# Antibody replacements at the interface with a YlbF family regulator

The target was a YlbF family regulator: MASVYELARNLGEELKNTPQVMELMSAKKAYEESPEIAAAVEEYTRLHQEFEAKMQKGGISAEEQKAFSEDMAKRGEEIRNNKIAADLFAAEMNFNNFMNSIFTIVTSTLTGEEPAESGCSPSACASCGGGCH

The starting antibody Fv, numbered sequentially along each chain, was: VH: QVQLVQSGAEVKKPGSSVKVSCKASGGYFGNYFMHWVRQAPGQGLEYLGYIDLYNGNTNYNEKFKGRVTITADKSTSTAYMELSSLRSEDTAVYYCARGNFLRPFDGFEYWGQGTMVTVSS VL: DVVMTQSPLSLPVTLGQPASISCRSSQSLQSLSFGTQLYWFQQRPGQSPRRLIYKVSNRASGVPDRFSGSGSGTDFTLKISRVEAEDVGVYYCMQALQLPFTFGQGTKLEIK

The predicted pose of the binder on its target:
């Protein structure tokens, strides 16, 4: 008989083979192998923190604020439009949603509840044959 | 400075809807996430959901699924949260908060002043 | 949903003394990519929440260095080294690993 801990370990092994985990690992590898985008994200983060610190001190002119805002918007657009960065961020969201679904299955099994009829999830609505409103 | 200015207080009847606005100024609007959080009188904070201002994608807390709709208008730098089928339990201060441009996981740097919504029968 | 549990819920403190607030999550907040997704907010009376600490231990801009965060996994702590009158308010932890994001119940800090 498998213990609860053995079942949890087996779940971990099966998760490795899911598209959500495989896509996340692949996207992480691509990101790690692309120093230009990682550097752009790090630079954006650093400049964002500097900008907030200067705003807190109150010594920045309206022109300086506008110039910083425009620069950050431009840098943000470059990062958002980068395929490697976009793929990583989407894979992270998909993974988080997937893991939440797994924990929901565990929780509902413990309580014996399925999603309420009025609270039909998007996935369960697909299972309900499209009649959910 | 980045400011989030919300619409004014509202008094509503049970069963009606409310739409709260959150206007951003002082920074770039279109690359951030905008979060909505509420706080019932004397109670803690409760997350409602977000909108990705770049692509319009939303995520809602399942507790409010079917009742909450979050939208945005880039041309006016304004996000909206609409809550329908109001009940007295929905009486709360509703806040918008700006997230990070890359991920909804980070942020909450700037919060709106809050919009009191009172639902009374 | 990830459950966040704070203690204590009420914290009377003598001015100038240290304060410590505990936050526990029902599951690990370690991200595969982005560190531990635990945040602290302060809400002064009559005001909107304000971010104090992001990702466990990083102080937000403009937050005094008397505030510090620590912890890992499921157990986290916010410390105030010397409480000042302006620190009165309610403190919330929040997890931002899994949607929906969830908050602790809040800890009301008062000067005795």
């Amino acid at each position: 008989m498998a213990s609860v801990y053995e079942l949890a370990r087996n779940l971990g092994e099966e998760l490795k083979n899911t598209p959500q985990v495989m896509e996340l690992m692949s996207a992480k590898k691509a990101y790690e192998e692309s120093p230009e985008i990682a550097a752009a994200v790090e630079e954006y983060t650093r400049l964002h923190q500097e900008f907030e610190a200067k705003m807190q001190k109150g010594g920045i002119s309206a022109e300086e604020q506008k110039a910083f805002s425009e620069d950050m918007a431009k840098r943000g657009e470059e990062i958002r439009n980068n395929k490697i960065a976009a793929d990583l961020f989407a894979a992270e969201m998909n993974f988080n949603n997937f893991m939440n679904s797994i924990f929901t299955i565990v929780t509902s099994t413990l309580t014996g509840e399925e999603p309420a009829e009025s609270g039909c999830s998007p996935s369960a609505c697909a299972s309900c044959g499209g009649g959910c409103h | 400075q980045v400011q989030l200015v919300q619409s004014g207080a509202e008094v509503k009847k049970p069963g009606s809807s409310v739409k709260v606005s959150c206007k951003a100024s002082g920074g770039y609007f279109g690359n951030y996430f905008m979060h909505w959080v509420r706080q019932a009188p004397g109670q803690g904070l409760e997350y409602l959901g977000y909108i990705d201002l770049y692509n319009g994608n939303t995520n809602y807390n399942e507790k409010f699924k079917g009742r909450v709709t979050i939208t945005a208008d880039k041309s006016t730098s304004t996000a909206y949260m609409e809550l329908s089928s109001l009940r007295s339990e929905d009486t709360a201060v509703y806040y918008c908060a700006r997230g990070n441009f890359l991920r909804p996981f980070d942020g909450f740097e700037y919060w709106g002043q809050g919009t009191m919504v009172t639902v009374s029968s | 949903d990830v459950v966040m549990t704070q203690s204590p819920l009420s914290l009377p403190v003598t001015l100038g003394q240290p304060a410590s607030i505990s936050c526990r999550s029902s599951q690990s907040l370690q991200s595969l990519s982005f560190g531990t997704q635990l945040y602290w907010f302060q809400q002064r009376p009559g005001q909107s929440p304000r971010r104090l600490i992001y990702k466990v231990s990083n102080r937000a801009s403009g937050v005094p260095d008397r505030f510090s965060g620590s912890g890992s996994g499921t157990d986290f702590t916010l410390k105030i080294s010397r409480v000042e009158a302006e620190d009165v308010g309610v403190y919330y932890c929040m997890q931002a690993l899994q949607l929906p994001f969830t908050f602790g119940q809040g800890t009301k800090l008062e000067i005795k």

All structures were computed, and the effect of each replacement was inferred from a prediction of the interface rather than measured.

## H:F101→H/L:Y54→S

The binding prediction for H:F101→H/L:Y54→S was a large loss against the starting design (H: and L: mark the heavy and light chains; target residues have no prefix). In CDR-H3, H:F101 had rested against Y44, G76 and I79, with its backbone hydrogen-bonded to R80, while the framework residue L:Y54 only grazed Q49. The mutant could not be placed reliably. Histidine may be too polar for this largely hydrophobic patch, although its effect was not isolated.

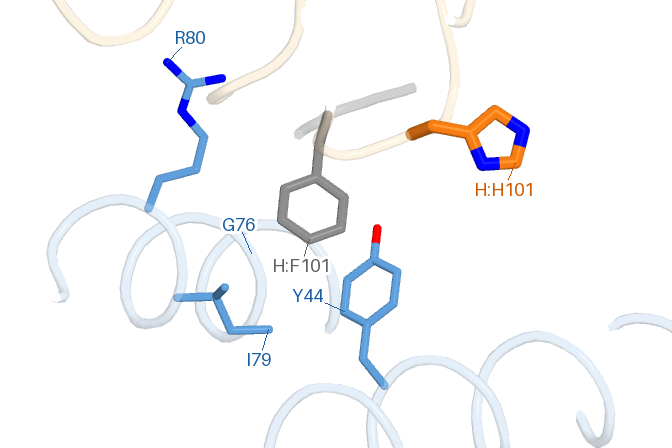
H:F101→H beside Y44, G76, I79 and R80, with the old side chain in gray, the new one in orange and target residues in blue. Dashes in these pictures mark polar contacts in a single prediction; the description keeps to bonds found in a majority of the models.

## H:R103→E/L:S33→D

Following H:R103→E/L:S33→D, the antibody was predicted to bind far more weakly. H:R103 had lain against F89 and formed a salt bridge with E92, to which L:S33 was also hydrogen-bonded. No dependable pose emerged, but turning both partners of a glutamate into acids would plausibly exchange attraction for repulsion.

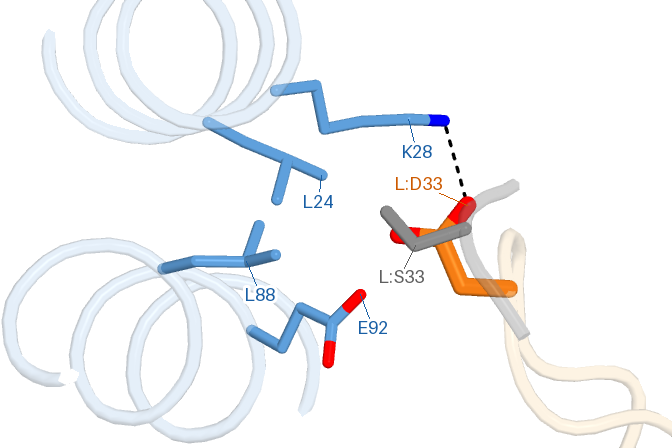
L:S33→D with target residues L24, K28, L88 and E92.

## H:D52→E/H:F101→S

The H:D52→E/H:F101→S mutant fell far below the starting design in predicted binding. H:D52 in CDR-H2 had formed a salt bridge with R80. Glutamate keeps that charge but lengthens its reach, while serine at H:101 removes the ring that covered Y44, G76 and I79. Either could have been costly, and the new contacts were too uncertain to interpret.

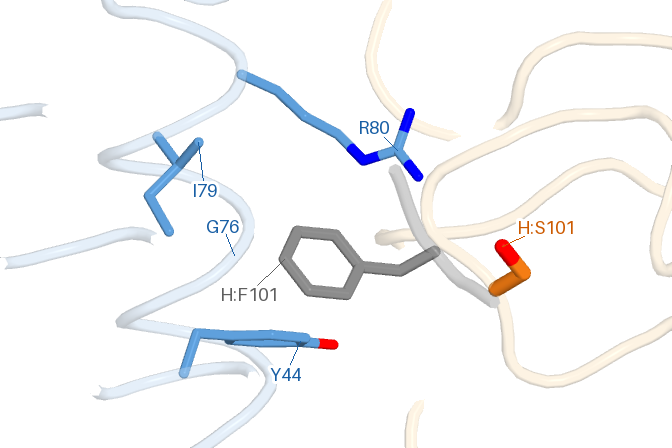
H:F101→S with target residues Y44, G76, I79 and R80.

## H:Y54→R/H:F105→S

With H:Y54→R/H:F105→S applied, binding was expected to be greatly reduced. H:Y54 had leaned on R80 and hydrogen-bonded to N81, and H:F105 had covered M93 and N96. The mutant's placement was uncertain. Arginine would bring a positive charge near R80, and serine would give up a broad nonpolar surface, so both may have contributed.

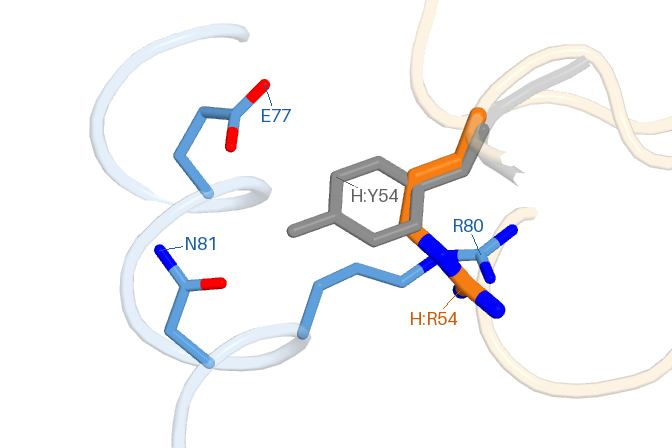
H:Y54→R near E77, R80 and N81, with the mutant superimposed on the earlier pose.

## H:G27→K/L:Q27→L

The predicted consequence of H:G27→K/L:Q27→L was weakened binding. H:G27 had only brushed S69, whereas L:Q27 had rested on the target's F103. Leucine would ordinarily suit an aromatic neighbour, and without a trustworthy pose for the mutant, the contacts did not explain the loss.

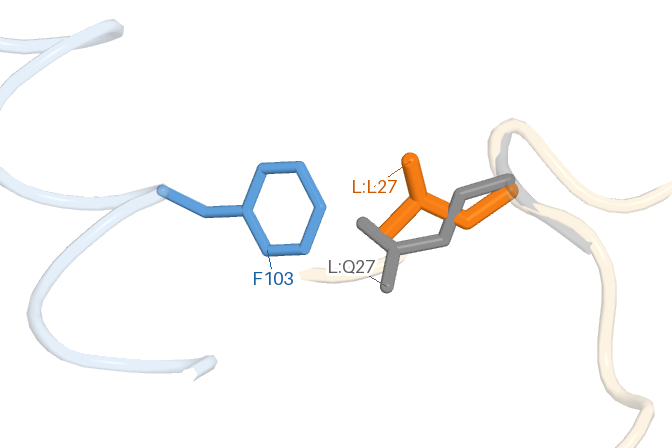
L:Q27→L near the target's F103, with the mutant superimposed on the earlier pose.

## H:L102→F/H:R103→D

For the H:L102→F/H:R103→D mutant, the computed strength of binding shrank. H:L102 had fitted against I79 and F89, next to the salt bridge between H:R103 and E92. The new arrangement could not be established, but an acid at H:103 again seemed likely to repel E92. Whether the bulkier phenylalanine helped or hindered remained unknown.

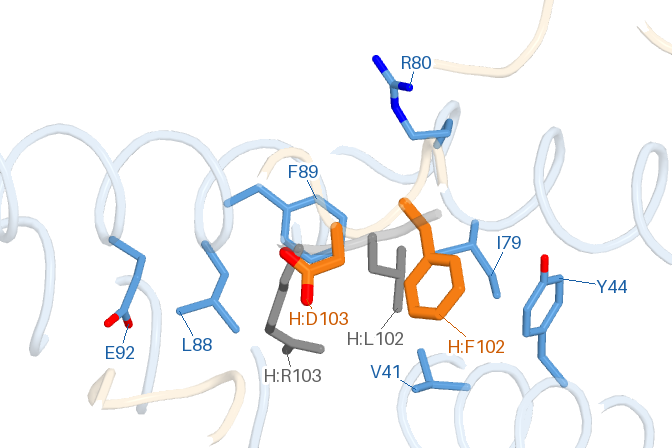
H:L102→F/H:R103→D among target residues including I79, R80, F89 and E92.

## H:N100→G/L:S33→T

The binding prediction for H:N100→G/L:S33→T was a gain, and both replacements were carried forward in the best design so far. Threonine kept the hydrogen bond from L:33 to E92 and added contact with L24 and K28, as might be expected from a hydroxyl accompanied by an extra methyl group. Neither residue at H:100 touched the target consistently, though glycine could have contributed by letting CDR-H3 adjust.

Elsewhere, H:Y54 gained a hydrogen bond to E77, L:F34 reached L88 and L:L99 met M93. H:Q1 left M55 and Q65, and H:Y32 lost its bond to Y44.

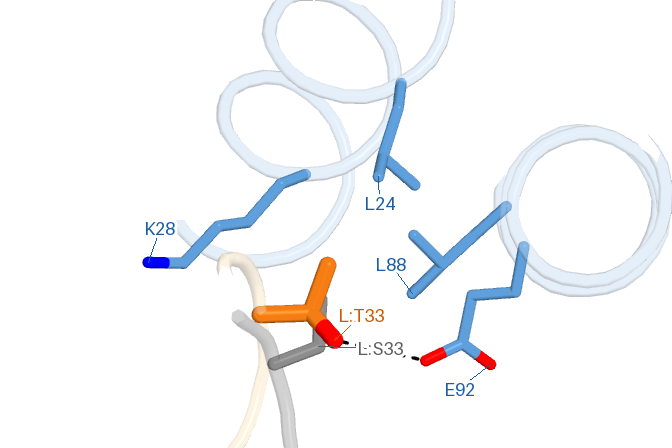
L:S33→T with target residues L24, K28, L88 and E92.

## H:F33→M/L:F34→E

Following H:F33→M/L:F34→E, the antibody was predicted to bind far more weakly than the best design so far. L:F34 had lain against L88 and E92. In a shifted pose, the glutamate formed a salt bridge with K28 but also sat near the like-charged E92, and H:R103 came close to K28. The new ion pair probably could not offset these repulsions and the missing ring. H:M33 also lost the faint contact that phenylalanine had made with R80.

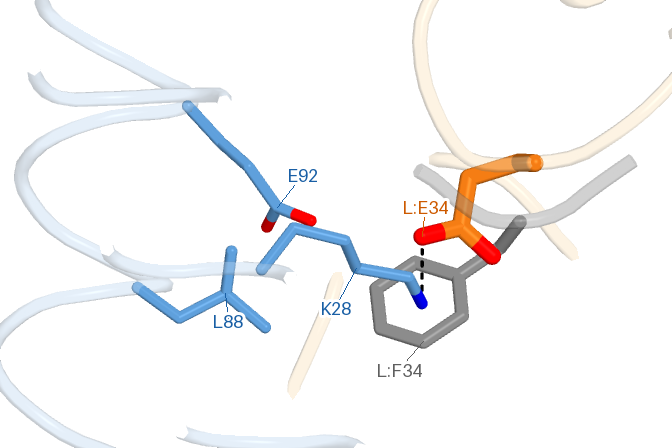
L:F34→E with target residues K28, L88 and E92.

## L:T33→S/L:F101→W

The L:T33→S/L:F101→W mutant underperformed the best design so far in modelled binding. The pose moved, and serine merely skimmed L24 and F95, without threonine's contact with K28 or hydrogen bond to E92. This was consistent with the methyl group helping to seat CDR-L1. Neither aromatic residue at L:101 engaged the target steadily, but an indirect effect of the larger tryptophan could not be excluded.

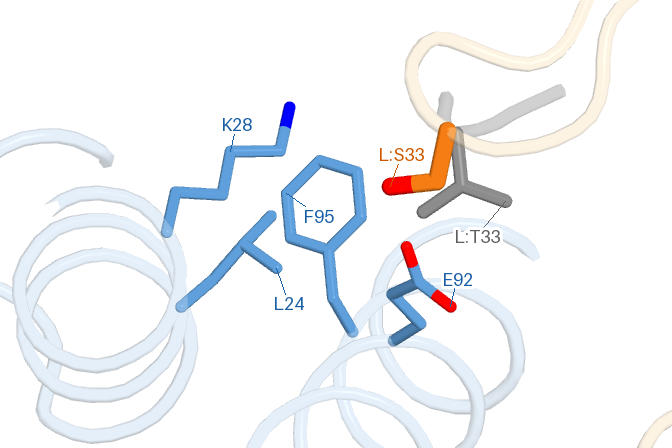
L:T33→S near L24, K28, E92 and F95, with the earlier binder superimposed on the new pose.

## H:F105→L/L:T33→R

With H:F105→L/L:T33→R applied, binding was expected to be sharply reduced. As the antibody shifted, L:R33 formed a salt bridge with E92 and touched F95, but it gave up L24 and brought its charge close to K28. Leucine at H:105 retained M93 while losing N96. Position L:33 may suit a neutral residue because it lies between opposite target charges, although the smaller H:105 side chain could also account for the loss.

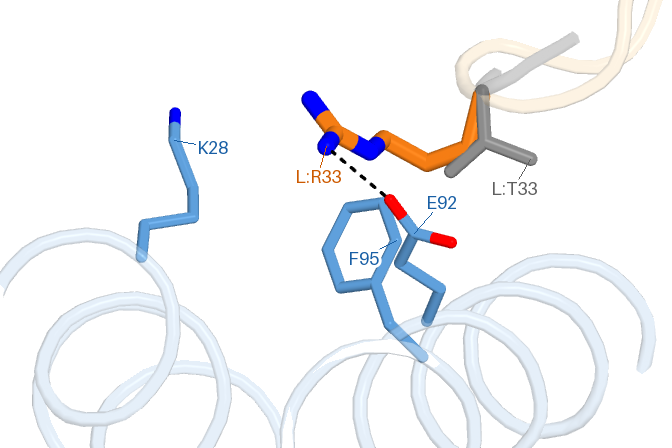
L:T33→R near K28, E92 and F95, with the earlier binder superimposed on the new pose.

## L:Q30→K/L:Q37→R

The predicted consequence of L:Q30→K/L:Q37→R was strengthened binding, and this mutant became the best design so far. Neither glutamine had made a lasting target contact, nor did L:K30, but L:R37 formed a salt bridge with E92. The backbone of L:T33 gained a hydrogen bond to K28, and L:F34 moved from E92 to K28 and Y31.

The new salt bridge was the likeliest explanation, since it gave E92 another positive partner while leaving threonine at L:33. The two replacements were not tested separately, however, and both were kept.

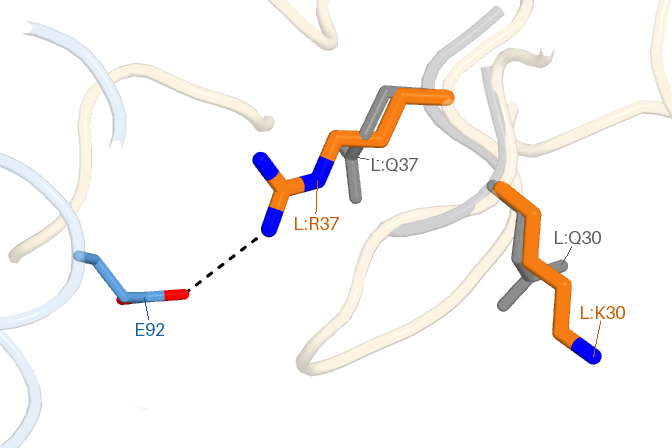
L:Q30→K/L:Q37→R with target residue E92.

## H:F101→M/L:T33→W

For the H:F101→M/L:T33→W mutant, the computed strength of binding declined. In an altered pose, methionine kept contact with Y44, reached H48 and bonded to R80 through its backbone. Tryptophan spread over L24, M25, K28 and F95 but lost the hydrogen bonds that L:T33 had made to K28 and E92. Broader nonpolar contact apparently did not compensate for those bonds and the displacement.

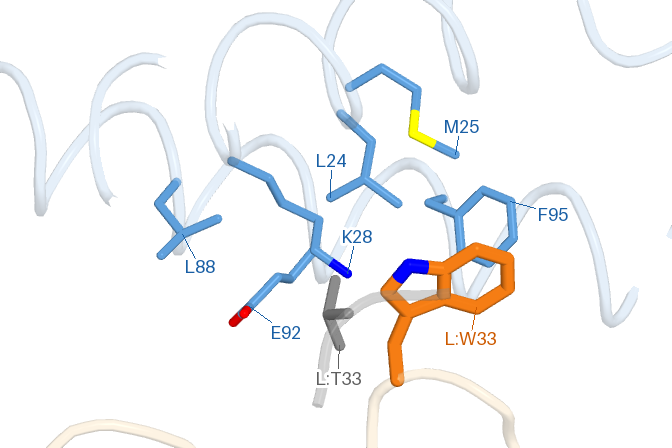
L:T33→W with target residues L24, M25, K28, L88, E92 and F95.

## H:N55→W/L:L32→I

The binding prediction for H:N55→W/L:L32→I was a large loss. L:L32 had contacted L24 and F95, with its backbone bonded to K28. Isoleucine retained only F95, the pose changed, and the neighbouring L:T33 also lost its backbone bond to K28. Branching closer to the backbone may have disturbed this loop. H:W55 only grazed R80 and N81, remaining as peripheral as the asparagine, though its bulk might also have mattered.

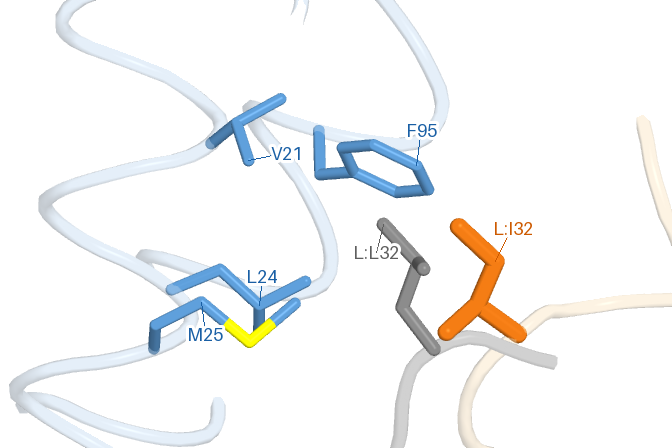
L:L32→I with target residues V21, L24, M25 and F95.

## H:F101→Y/L:Q98→T

Following H:F101→Y/L:Q98→T, the antibody was predicted to bind much more weakly. In CDR-L3, L:Q98 had hydrogen-bonded to N96, including its backbone, and to N100. Threonine still touched N100 but made none of these bonds, presumably because it lacks the reach and paired donor and acceptor of glutamine's amide. Tyrosine at H:101 stayed against Y44, although a cost from its added hydroxyl remained possible.

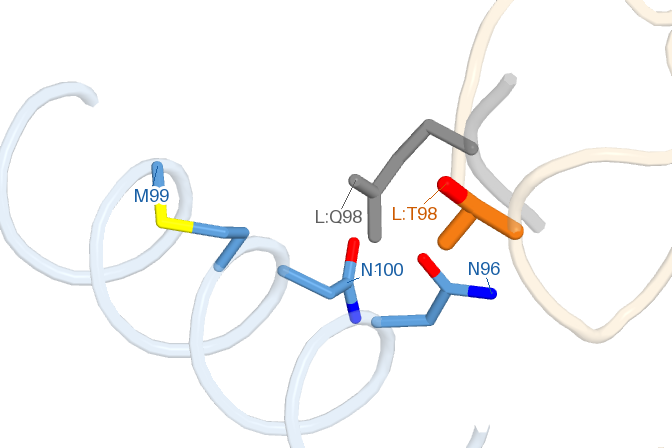
L:Q98→T with target residues N96, M99 and N100.

## L:T33→S/L:R37→L

The L:T33→S/L:R37→L mutant trailed far behind the best design so far in modelled binding. Leucine lost the salt bridge to E92 and found no stable contact instead. In the shifted pose, serine hydrogen-bonded to K28 but left L24 and E92. Both replacements thus withdrew partners from E92, supporting the inference that this glutamate anchored CDR-L1.

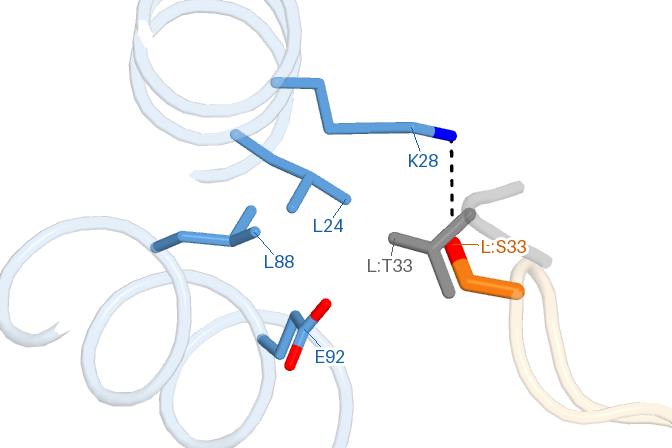
L:T33→S with target residues L24, K28, L88 and E92.

## H:F105→E/L:T33→S

With H:F105→E/L:T33→S applied, binding was expected to be greatly reduced. H:F105 had lain across E92, M93 and N96, whereas glutamate scarcely reached M93 in the displaced complex. An acid is probably ill suited to a site bordered by methionine and another acid. Serine bonded to E92 through its backbone but lost L24 and K28, which may have added to the loss.

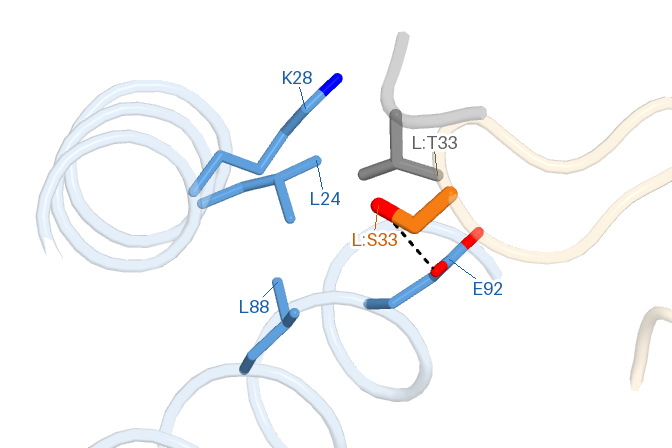
L:T33→S beside L24, K28, L88 and E92 of the target.

## H:N100→G/L:Q30→K/L:S33→T/L:Q37→R

The best design overall carried these four replacements. Its interface was modelled with confidence, and its predicted binding was far better than that of the starting design.

Its sequence was: VH: QVQLVQSGAEVKKPGSSVKVSCKASGGYFGNYFMHWVRQAPGQGLEYLGYIDLYNGNTNYNEKFKGRVTITADKSTSTAYMELSSLRSEDTAVYYCARGGFLRPFDGFEYWGQGTMVTVSS VL: DVVMTQSPLSLPVTLGQPASISCRSSQSLKSLTFGTRLYWFQQRPGQSPRRLIYKVSNRASGVPDRFSGSGSGTDFTLKISRVEAEDVGVYYCMQALQLPFTFGQGTKLEIK

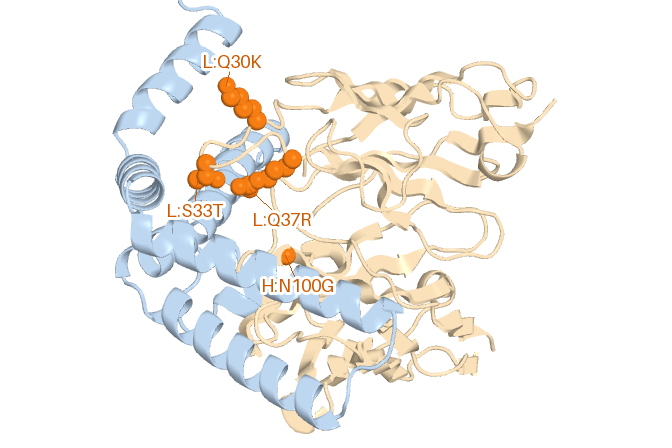
The whole final complex, with the target in pale blue, the binder in pale orange and side chains that differ from the start as orange spheres.

Because replacements came in pairs, preferences at single positions remained inferences. The predictions favored surrounding E92 with arginines at H:103 and L:37 and a small, neutral hydrogen-bonding residue at L:33, where threonine also reached L24 and K28. Around these, they favored leucine at L:32 against L24 and F95, phenylalanine at L:34 against K28, Y31 and L88, and glutamine at L:98 to bond with N96 and N100. In the heavy chain, the favored design kept phenylalanines at H:101 and H:105 against Y44 and M93, leucine at H:102 against I79 and F89, and H:D52 and H:Y54 beside R80.

The predictions disfavored mutants that placed acids near E92, put arginine at L:33 or H:54 beside a basic target residue, or exchanged interface rings for small or polar side chains. Even conservative changes at L:32, L:33 and H:101 accompanied predicted losses, suggesting that this target called for matching shape as well as matching charge.